# Substitutions in a minibinder against the terminase large subunit

Target, terminase large subunit: MTVDLSSLYTPKQLAVLKYIWTYDWFICGLHGAKRAGKTVVNNDTFISELKRVRKIADELGIDEPMYILAGTSSTSIQNNVLQELYNKYGFEPKYDKHGSFTFCGVKVVQVYTGSISGLKRARGFTSFGAYVNEASLANEVVFKEIISRCSGEGARIVWDSNPDNPNHWLNRDYIGKNDGKIIDFSFQLDDNTFLSERYRESIKAATPQGKFYDRDILGKHLPRC

Starting minibinder: MRLSKEEKEVIETFMDFFDDAKLNKTEEVLNKKITIIVPDDGERKTKTMNALEMGEYFAKFLR

Modelled complex:
Amino acid sequence: MTVDLSSLYTPKQLAVLKYIWTYDWFICGLHGAKRAGKTVVNNDTFISELKRVRKIADELGIDEPMYILAGTSSTSIQNNVLQELYNKYGFEPKYDKHGSFTFCGVKVVQVYTGSISGLKRARGFTSFGAYVNEASLANEVVFKEIISRCSGEGARIVWDSNPDNPNHWLNRDYIGKNDGKIIDFSFQLDDNTFLSERYRESIKAATPQGKFYDRDILGKHLPRC
Amino acid sequence: MRLSKEEKEVIETFMDFFDDAKLNKTEEVLNKKITIIVPDDGERKTKTMNALEMGEYFAKFLR
Repeated sequence: MTVDLSSLYTPKQLAVLKYIWTYDWFICGLHGAKRAGKTVVNNDTFISELKRVRKIADELGIDEPMYILAGTSSTSIQNNVLQELYNKYGFEPKYDKHGSFTFCGVKVVQVYTGSISGLKRARGFTSFGAYVNEASLANEVVFKEIISRCSGEGARIVWDSNPDNPNHWLNRDYIGKNDGKIIDFSFQLDDNTFLSERYRESIKAATPQGKFYDRDILGKHLPRC
Repeated sequence: MRLSKEEKEVIETFMDFFDDAKLNKTEEVLNKKITIIVPDDGERKTKTMNALEMGEYFAKFLR
């Protein structure tokens, strides 16, 4: 049987998804340049993690497993995550009175990482995982609390970011560990082979050499001035 | 862009191939091959691989 993936994924996206689906990791970071194609991996990883949680919940006899979807604000989560899920999969959340919704048989609880007050919405439950959008913009205390809530059976954390200061806590603690438990994948513009060569060359030409090029094209984390 | 039913089935078949290899490590499952069409070097390339070969192939793109 032949499986044609050529219109669906870049080779980088397939390689990252295959790794995420195959190995037992705990925290996985997806970071790098804008328009490098990491959004496709983010969305499909979120869905595959929810399906994995539903299977675990069925094996354990849990009716309503909970999973954290986090971002800097409700608007940011809507624009960066939920709109893309609607566009690709047709998913429209039905919110309860607390802003939670069910997807893939999993109760998704939203947590806002922009301020410490967001923690009040996450407290009082065990999570079977988390997806943290724009983790570089998250309050570090909130990010660590989310991890501590992910104590459900088989719980894993996925985060994404654009490049940030190399001294940022995200770079310090979660990038480059390569220990099989805390892993990360870096994306650069040329990884996105669905973008035309003409478009990629135009963006490269419009991007000043040096710091901006290293950040925006090559996905490097750089000091702020 | 909205996925068709066929596109969803393609993704599920690819994912299931790795679930089988991860959960059932018998020689038969680990030697099972799948044929995929992937974009590589600007072309649509056909590759027939078992789980190990596919891991080695995709490792080249993990940076």

All structures and binding changes were predicted by computation, and none was measured.

## Trial 1: F14A

In the binder's first helix, F14, which lay against target L5, L14 and W21, was replaced by alanine. F14A appeared to leave predicted affinity where it was and was not retained. Alanine reached only target L5, and the contacts did not explain why losing the ring cost so little.

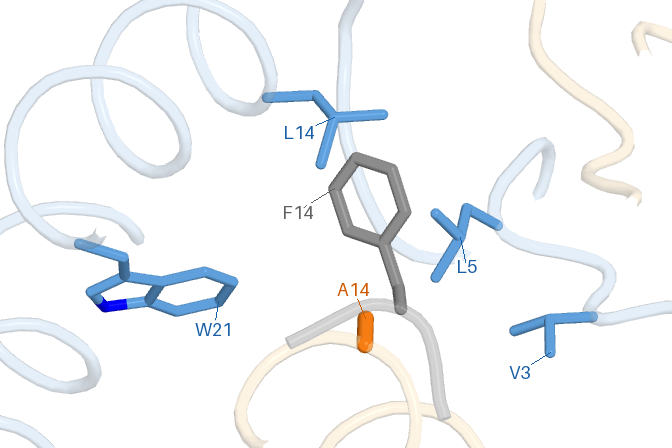
F14A near target V3, L5, L14 and W21, with the old side chain in gray, the new one in orange and target residues in blue. The close-ups each come from a single predicted structure, whose polar contacts are dashed; only those that persist from model to model count as bonds in the text.

## Trial 2: R2A

R2A truncated a binder loop arginine that hydrogen-bonded to the backbone of target Y86 and N87 and rested on Y89 and G90. Computed affinity worsened relative to the starting design. Only a backbone-to-backbone bond with target N87 remained, suggesting that the arginine side chain helped anchor this loop.

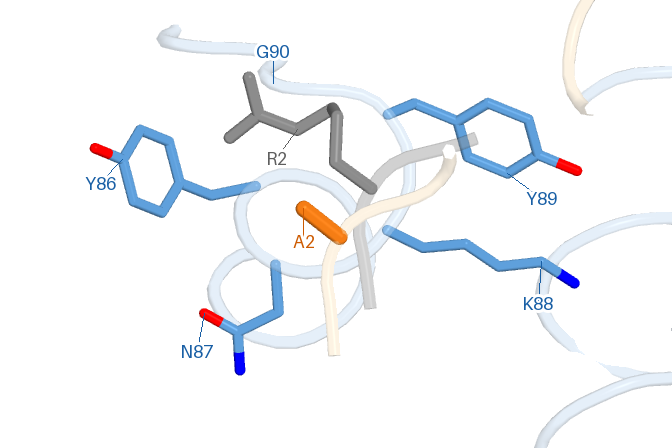
R2A beside target Y86, N87, K88, Y89 and G90.

## Trial 3: F58Q

F58, in the binder's third helix, contacted target L14 and A15 and was changed to glutamine. The prediction was for weaker binding than with the starting design. The variant could not be placed reliably on the target, so its contacts were unknown. A polar amide was presumably a poor match for this nonpolar helical surface.

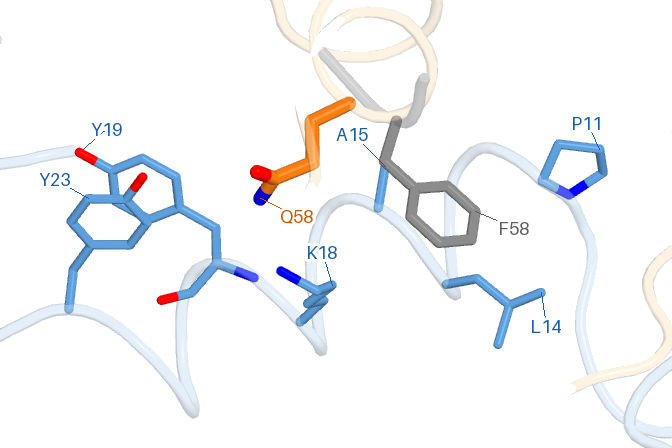
F58Q with target P11, L14, A15, K18 and Y19.

## Trial 4: F58V

The same ring over target L14 and A15 was next replaced by valine. F58V seemed to lower predicted affinity, and the starting design was kept. Again, no dependable model of the complex emerged. Taken with glutamine, this suggested that the site needed a large side chain as well as a nonpolar one.

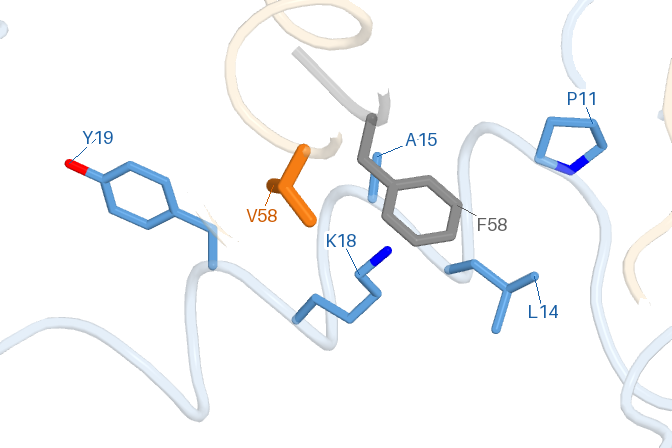
F58V with target P11, L14, A15, K18 and Y19.

## Trial 5: D19L

D19L replaced an aspartate in the binder's first helix that only grazed target W21. Computed affinity improved, and this variant became the best design so far.

Leucine settled against target K51, R52 and K55. Although these residues end in charges, their long aliphatic stems probably offered a suitable surface for a hydrophobic side chain. Nearby, binder D16 gained a salt bridge with target K51, and binder M15 and F18 reached target I47 and T22, respectively. Binder K22 was also no longer close to target R156, which may have eased repulsion. In exchange, binder R2 lost target Y89 and binder I34 lost target V3.

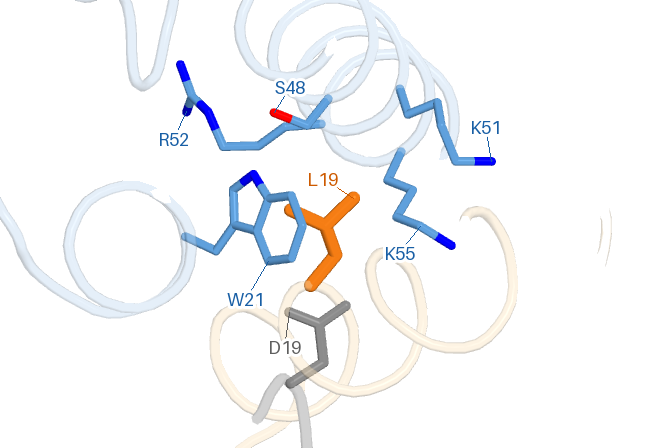
D19L among target W21, S48, K51, R52 and K55.

## Trial 6: F61Y

F61Y added a hydroxyl to a ring in the binder's third helix that rested on target P11. Binding was predicted to fall relative to the D19L design. Tyrosine kept the proline contact and binder I34 regained target V3, so the contacts did not account for the decline. One possibility was a cost of partly burying the hydroxyl.

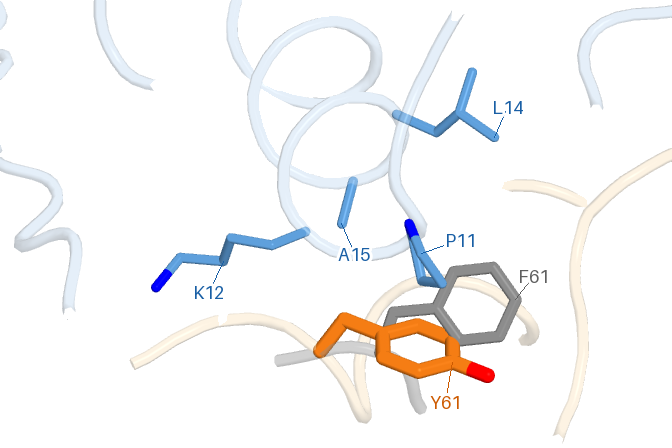
F61Y near target P11, K12, L14 and A15.

## Trial 7: M15I

M15, which extended from the binder's first helix to target W21, D44, I47, S48 and K51, was changed to isoleucine. Modelled affinity appeared lower, and methionine was kept. Isoleucine held target W21, S48 and K51 but missed D44 and I47. The shorter, branched side chain probably could not reach as far into this site.

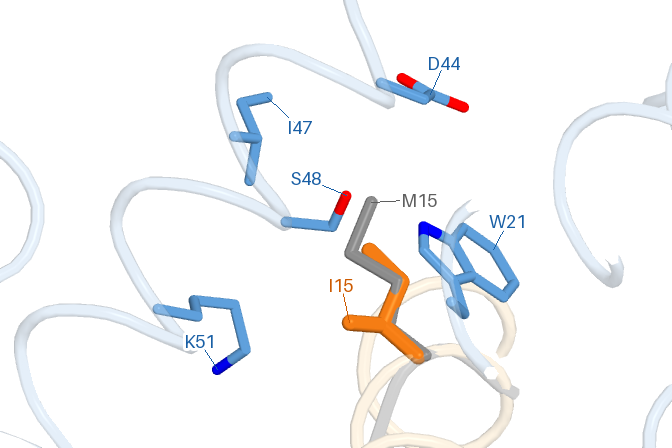
M15I among target W21, D44, I47, S48 and K51.

## Trial 8: E7D

E7D shortened an acidic side chain in the binder's first helix that touched target L8. Computed affinity was maintained, and the substitution was not adopted. Aspartate still met target L8, although binder M15 lost target D44. The extra methylene of glutamate apparently contributed little.

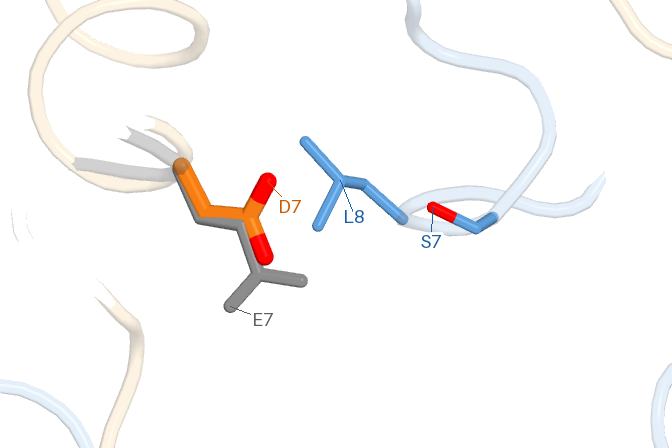
E7D beside target S7 and L8.

## Trial 9: R2K

Binder R2, hydrogen-bonded to the backbone of target Y86 and N87 and touching G90, was exchanged for lysine. The prediction was for weaker binding than with the D19L design. Lysine merely brushed target Y86, N87 and K88, and the hydrogen bonds were gone. Together with R2A, this implied that the loop relied on the multiple donors of the guanidinium group, and that positive charge alone was insufficient.

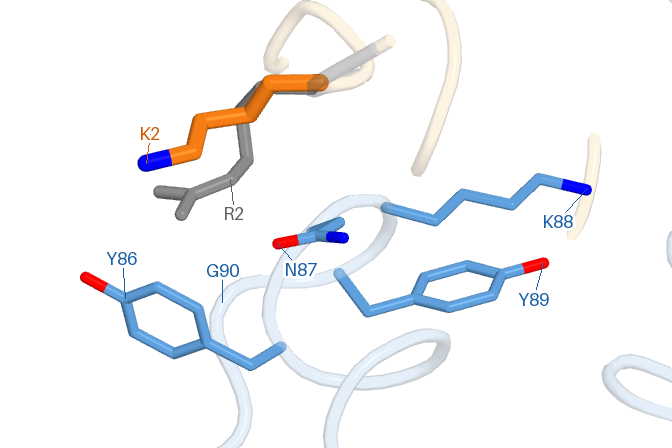
R2K beside target Y86, N87, K88, Y89 and G90.

## Trial 10: I34L

I34L altered a residue in the binder's first strand that had no consistent target contact in the D19L design. It appeared to raise predicted affinity, making D19L+I34L the best design so far.

Leucine reached target V3, perhaps because branching farther from the backbone suited the approach to this nonpolar residue. The backbone of binder G55 also gained a hydrogen bond to target K18, while binder E12 lost a salt bridge with target K51 and binder M15 lost target D44. The benefit therefore may not have been wholly local.

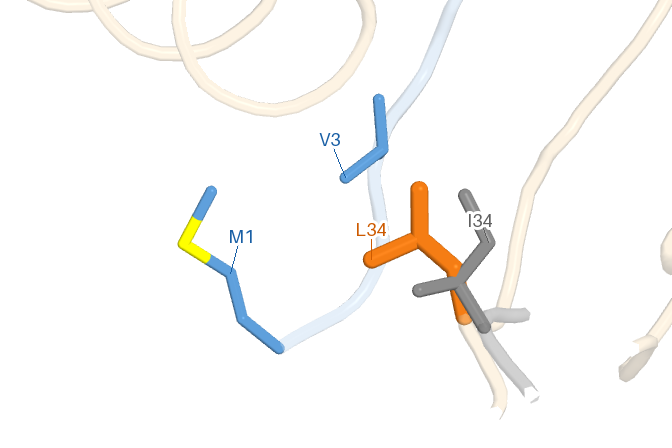
I34L near target M1 and V3.

## Trial 11: K22Q

K22Q neutralized a lysine in the binder's first helix that touched target T22 and formed a salt bridge with target D24. Computed affinity held steady, and lysine was kept. Glutamine instead hydrogen-bonded to the backbone of target Y23. Among other shifts, binder E12 regained its bridge with target K51 and binder G55 lost its bond to target K18. Gains and losses plausibly cancelled.

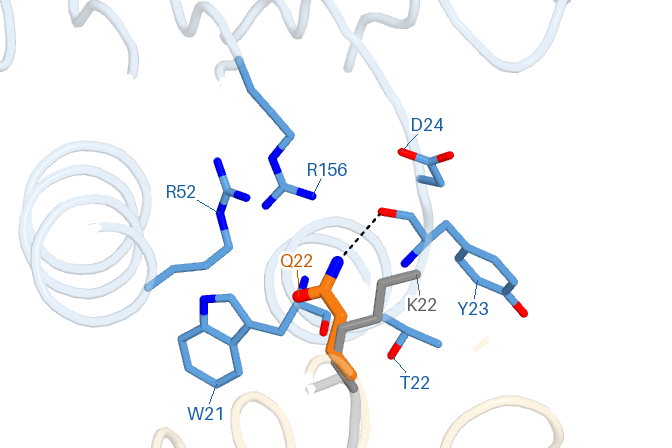
K22Q with target T22, Y23, D24, R52 and R156.

## Trial 12: K8D

K8, in the binder's first helix, lay along target Y89 and hydrogen-bonded to its backbone before being changed to aspartate. Predicted binding was down relative to D19L+I34L. Aspartate scarcely reached target Y89, and binder F14 lost target Y9. A short carboxylate cannot donate a hydrogen bond to a backbone carbonyl, which probably contributed to the decline.

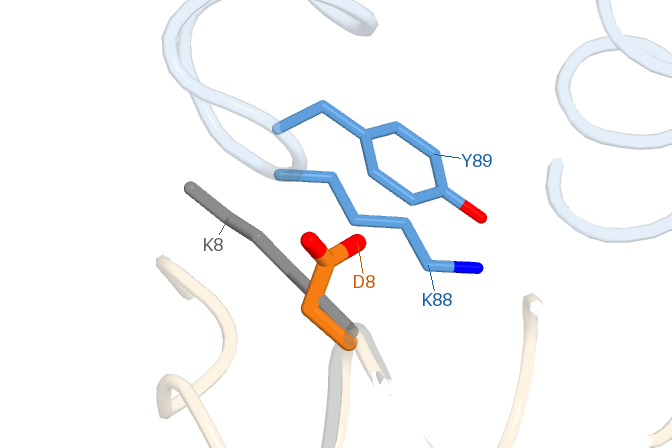
K8D beside target K88 and Y89.

## Trial 13: V10M

V10M lengthened a side chain in the binder's first helix that contacted target V3 and L8. It seemed to leave modelled affinity about unchanged and was not carried forward. Methionine kept both contacts and added target D4. Binder E12 regained target K51, whereas binder V38 lost target L14. The added bulk apparently brought no net advantage.

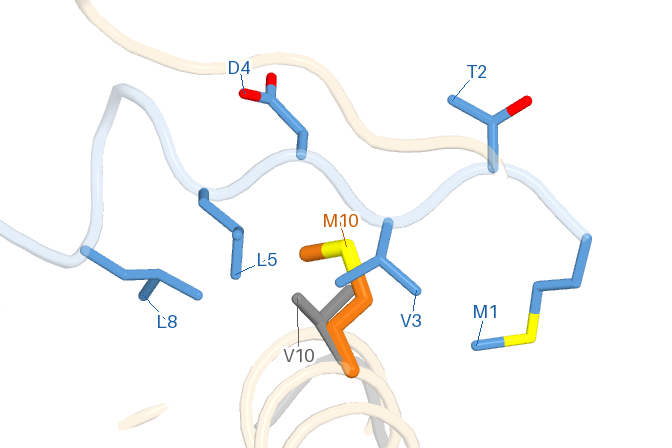
V10M near target V3, D4, L5 and L8.

## Trial 14: V10D

The same valine beside target V3 and L8 was changed to aspartate. Computed affinity was maintained, and valine stayed. Aspartate kept target V3, lost L8 and hydrogen-bonded to the backbone of D4, while binder V38 and F58 gained target L5 and A15, respectively. With both methionine and aspartate accepted, this position appeared permissive.

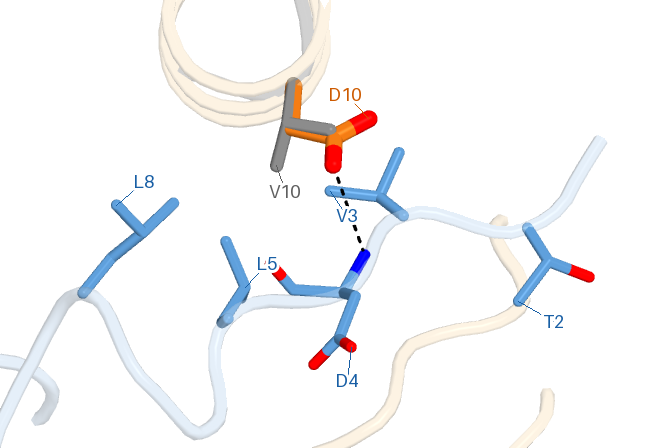
V10D near target T2, V3, D4, L5 and L8.

## Trial 15: F61M

F61M replaced the binder ring on target P11 with a flexible thioether chain. The prediction was for weaker binding than with D19L+I34L. Methionine still touched the proline, and binder F14 lost target Y9, leaving the cause unclear. Considered alongside tyrosine, the result suggested a preference for a flat, wholly nonpolar ring.

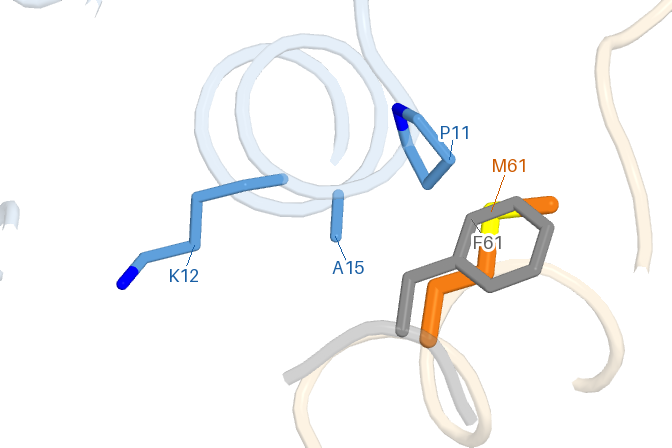
F61M near target P11, K12 and A15.

## Trial 16: L19Q

Binder L19, lying against target K51, R52 and K55, was changed to glutamine. L19Q appeared to lower predicted affinity, and leucine was kept. Glutamine gave up those contacts for a hydrogen bond to the backbone of target W21, and binder K8 lost its hold on target Y89. As with the original aspartate, a polar group seemed less suited to the stems of the basic residues.

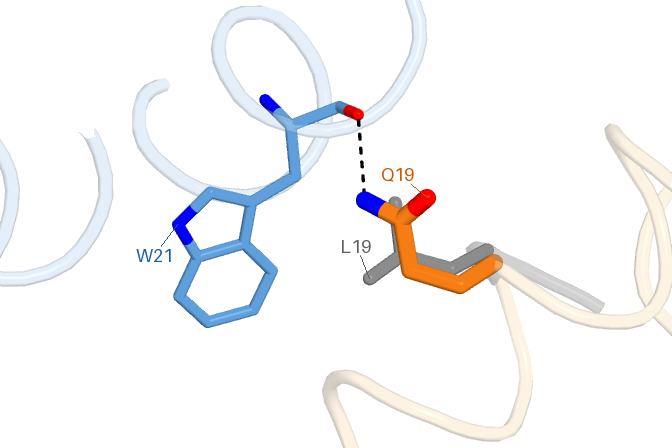
L19Q near target W21, with the old binder laid onto the new pose.

## Trial 17: F18N

F18N placed a small amide in the binder's first helix, where a ring had contacted target K18, W21 and T22. Computed affinity improved greatly over D19L+I34L, and the substitution was retained.

Asparagine still touched target K18 and W21 and now hydrogen-bonded to K18. That lysine also bonded to the backbone of binder A51 in place of G55. Elsewhere, binder L23 gained target R52, and binder M15 exchanged target K51 for D44. The amide probably gave the lysine's charged tip a polar partner that the ring had not supplied, although the accompanying shifts may have contributed.

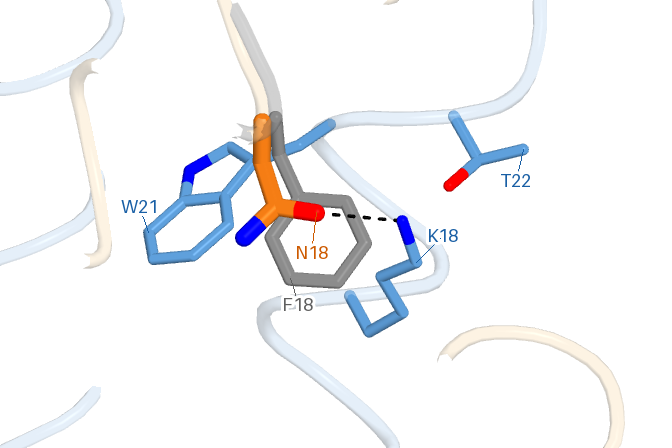
F18N with target K18, W21 and T22.

## Final design and target preferences

The best design overall, D19L+I34L+F18N, was predicted to bind far better than the starting design, and its interface was modelled with confidence.

Final sequence: MRLSKEEKEVIETFMDFNLDAKLNKTEEVLNKKLTIIVPDDGERKTKTMNALEMGEYFAKFLR

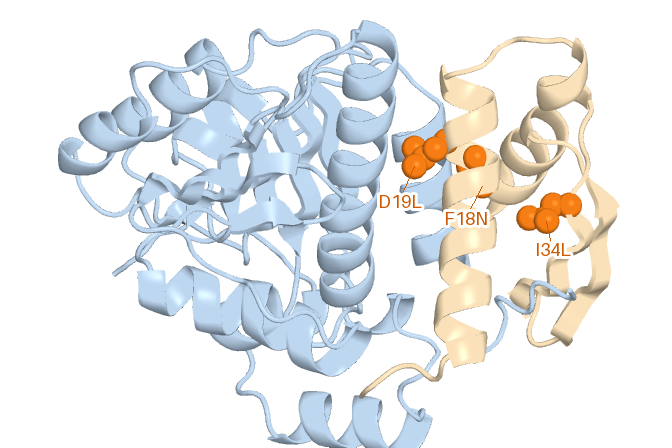
The whole final complex, with the target in pale blue, the binder in pale orange and side chains differing from the start as orange spheres.

In the final model, the binder's first strand paired through the I37 backbone with target V3, L5 and S6, and binder R44 formed a salt bridge with target D4. Neither binder position was varied.

At the nonpolar contacts, the predictions favored leucine at binder position 19 against the stems of target K51, R52 and K55, leucine at 34 beside target V3, and a long methionine at 15 reaching toward target I47. They also favored phenylalanine at 58 and 61, over the target helix bearing P11, L14 and A15. At the polar contacts, they favored asparagine at binder position 18 as a partner for target K18, with arginine at 2 and lysine at 8 donating hydrogen bonds to the target backbone around Y86 to Y89.

Binder positions 7, 10, 14 and 22 tolerated the substitutions tried. The predictions argued against polar residues at 19, phenylalanine at 18, isoleucine at 15, glutamine or valine at 58, and an acid at 8. They also disfavored the replacements tried at R2 and F61, even those as conservative as lysine and tyrosine.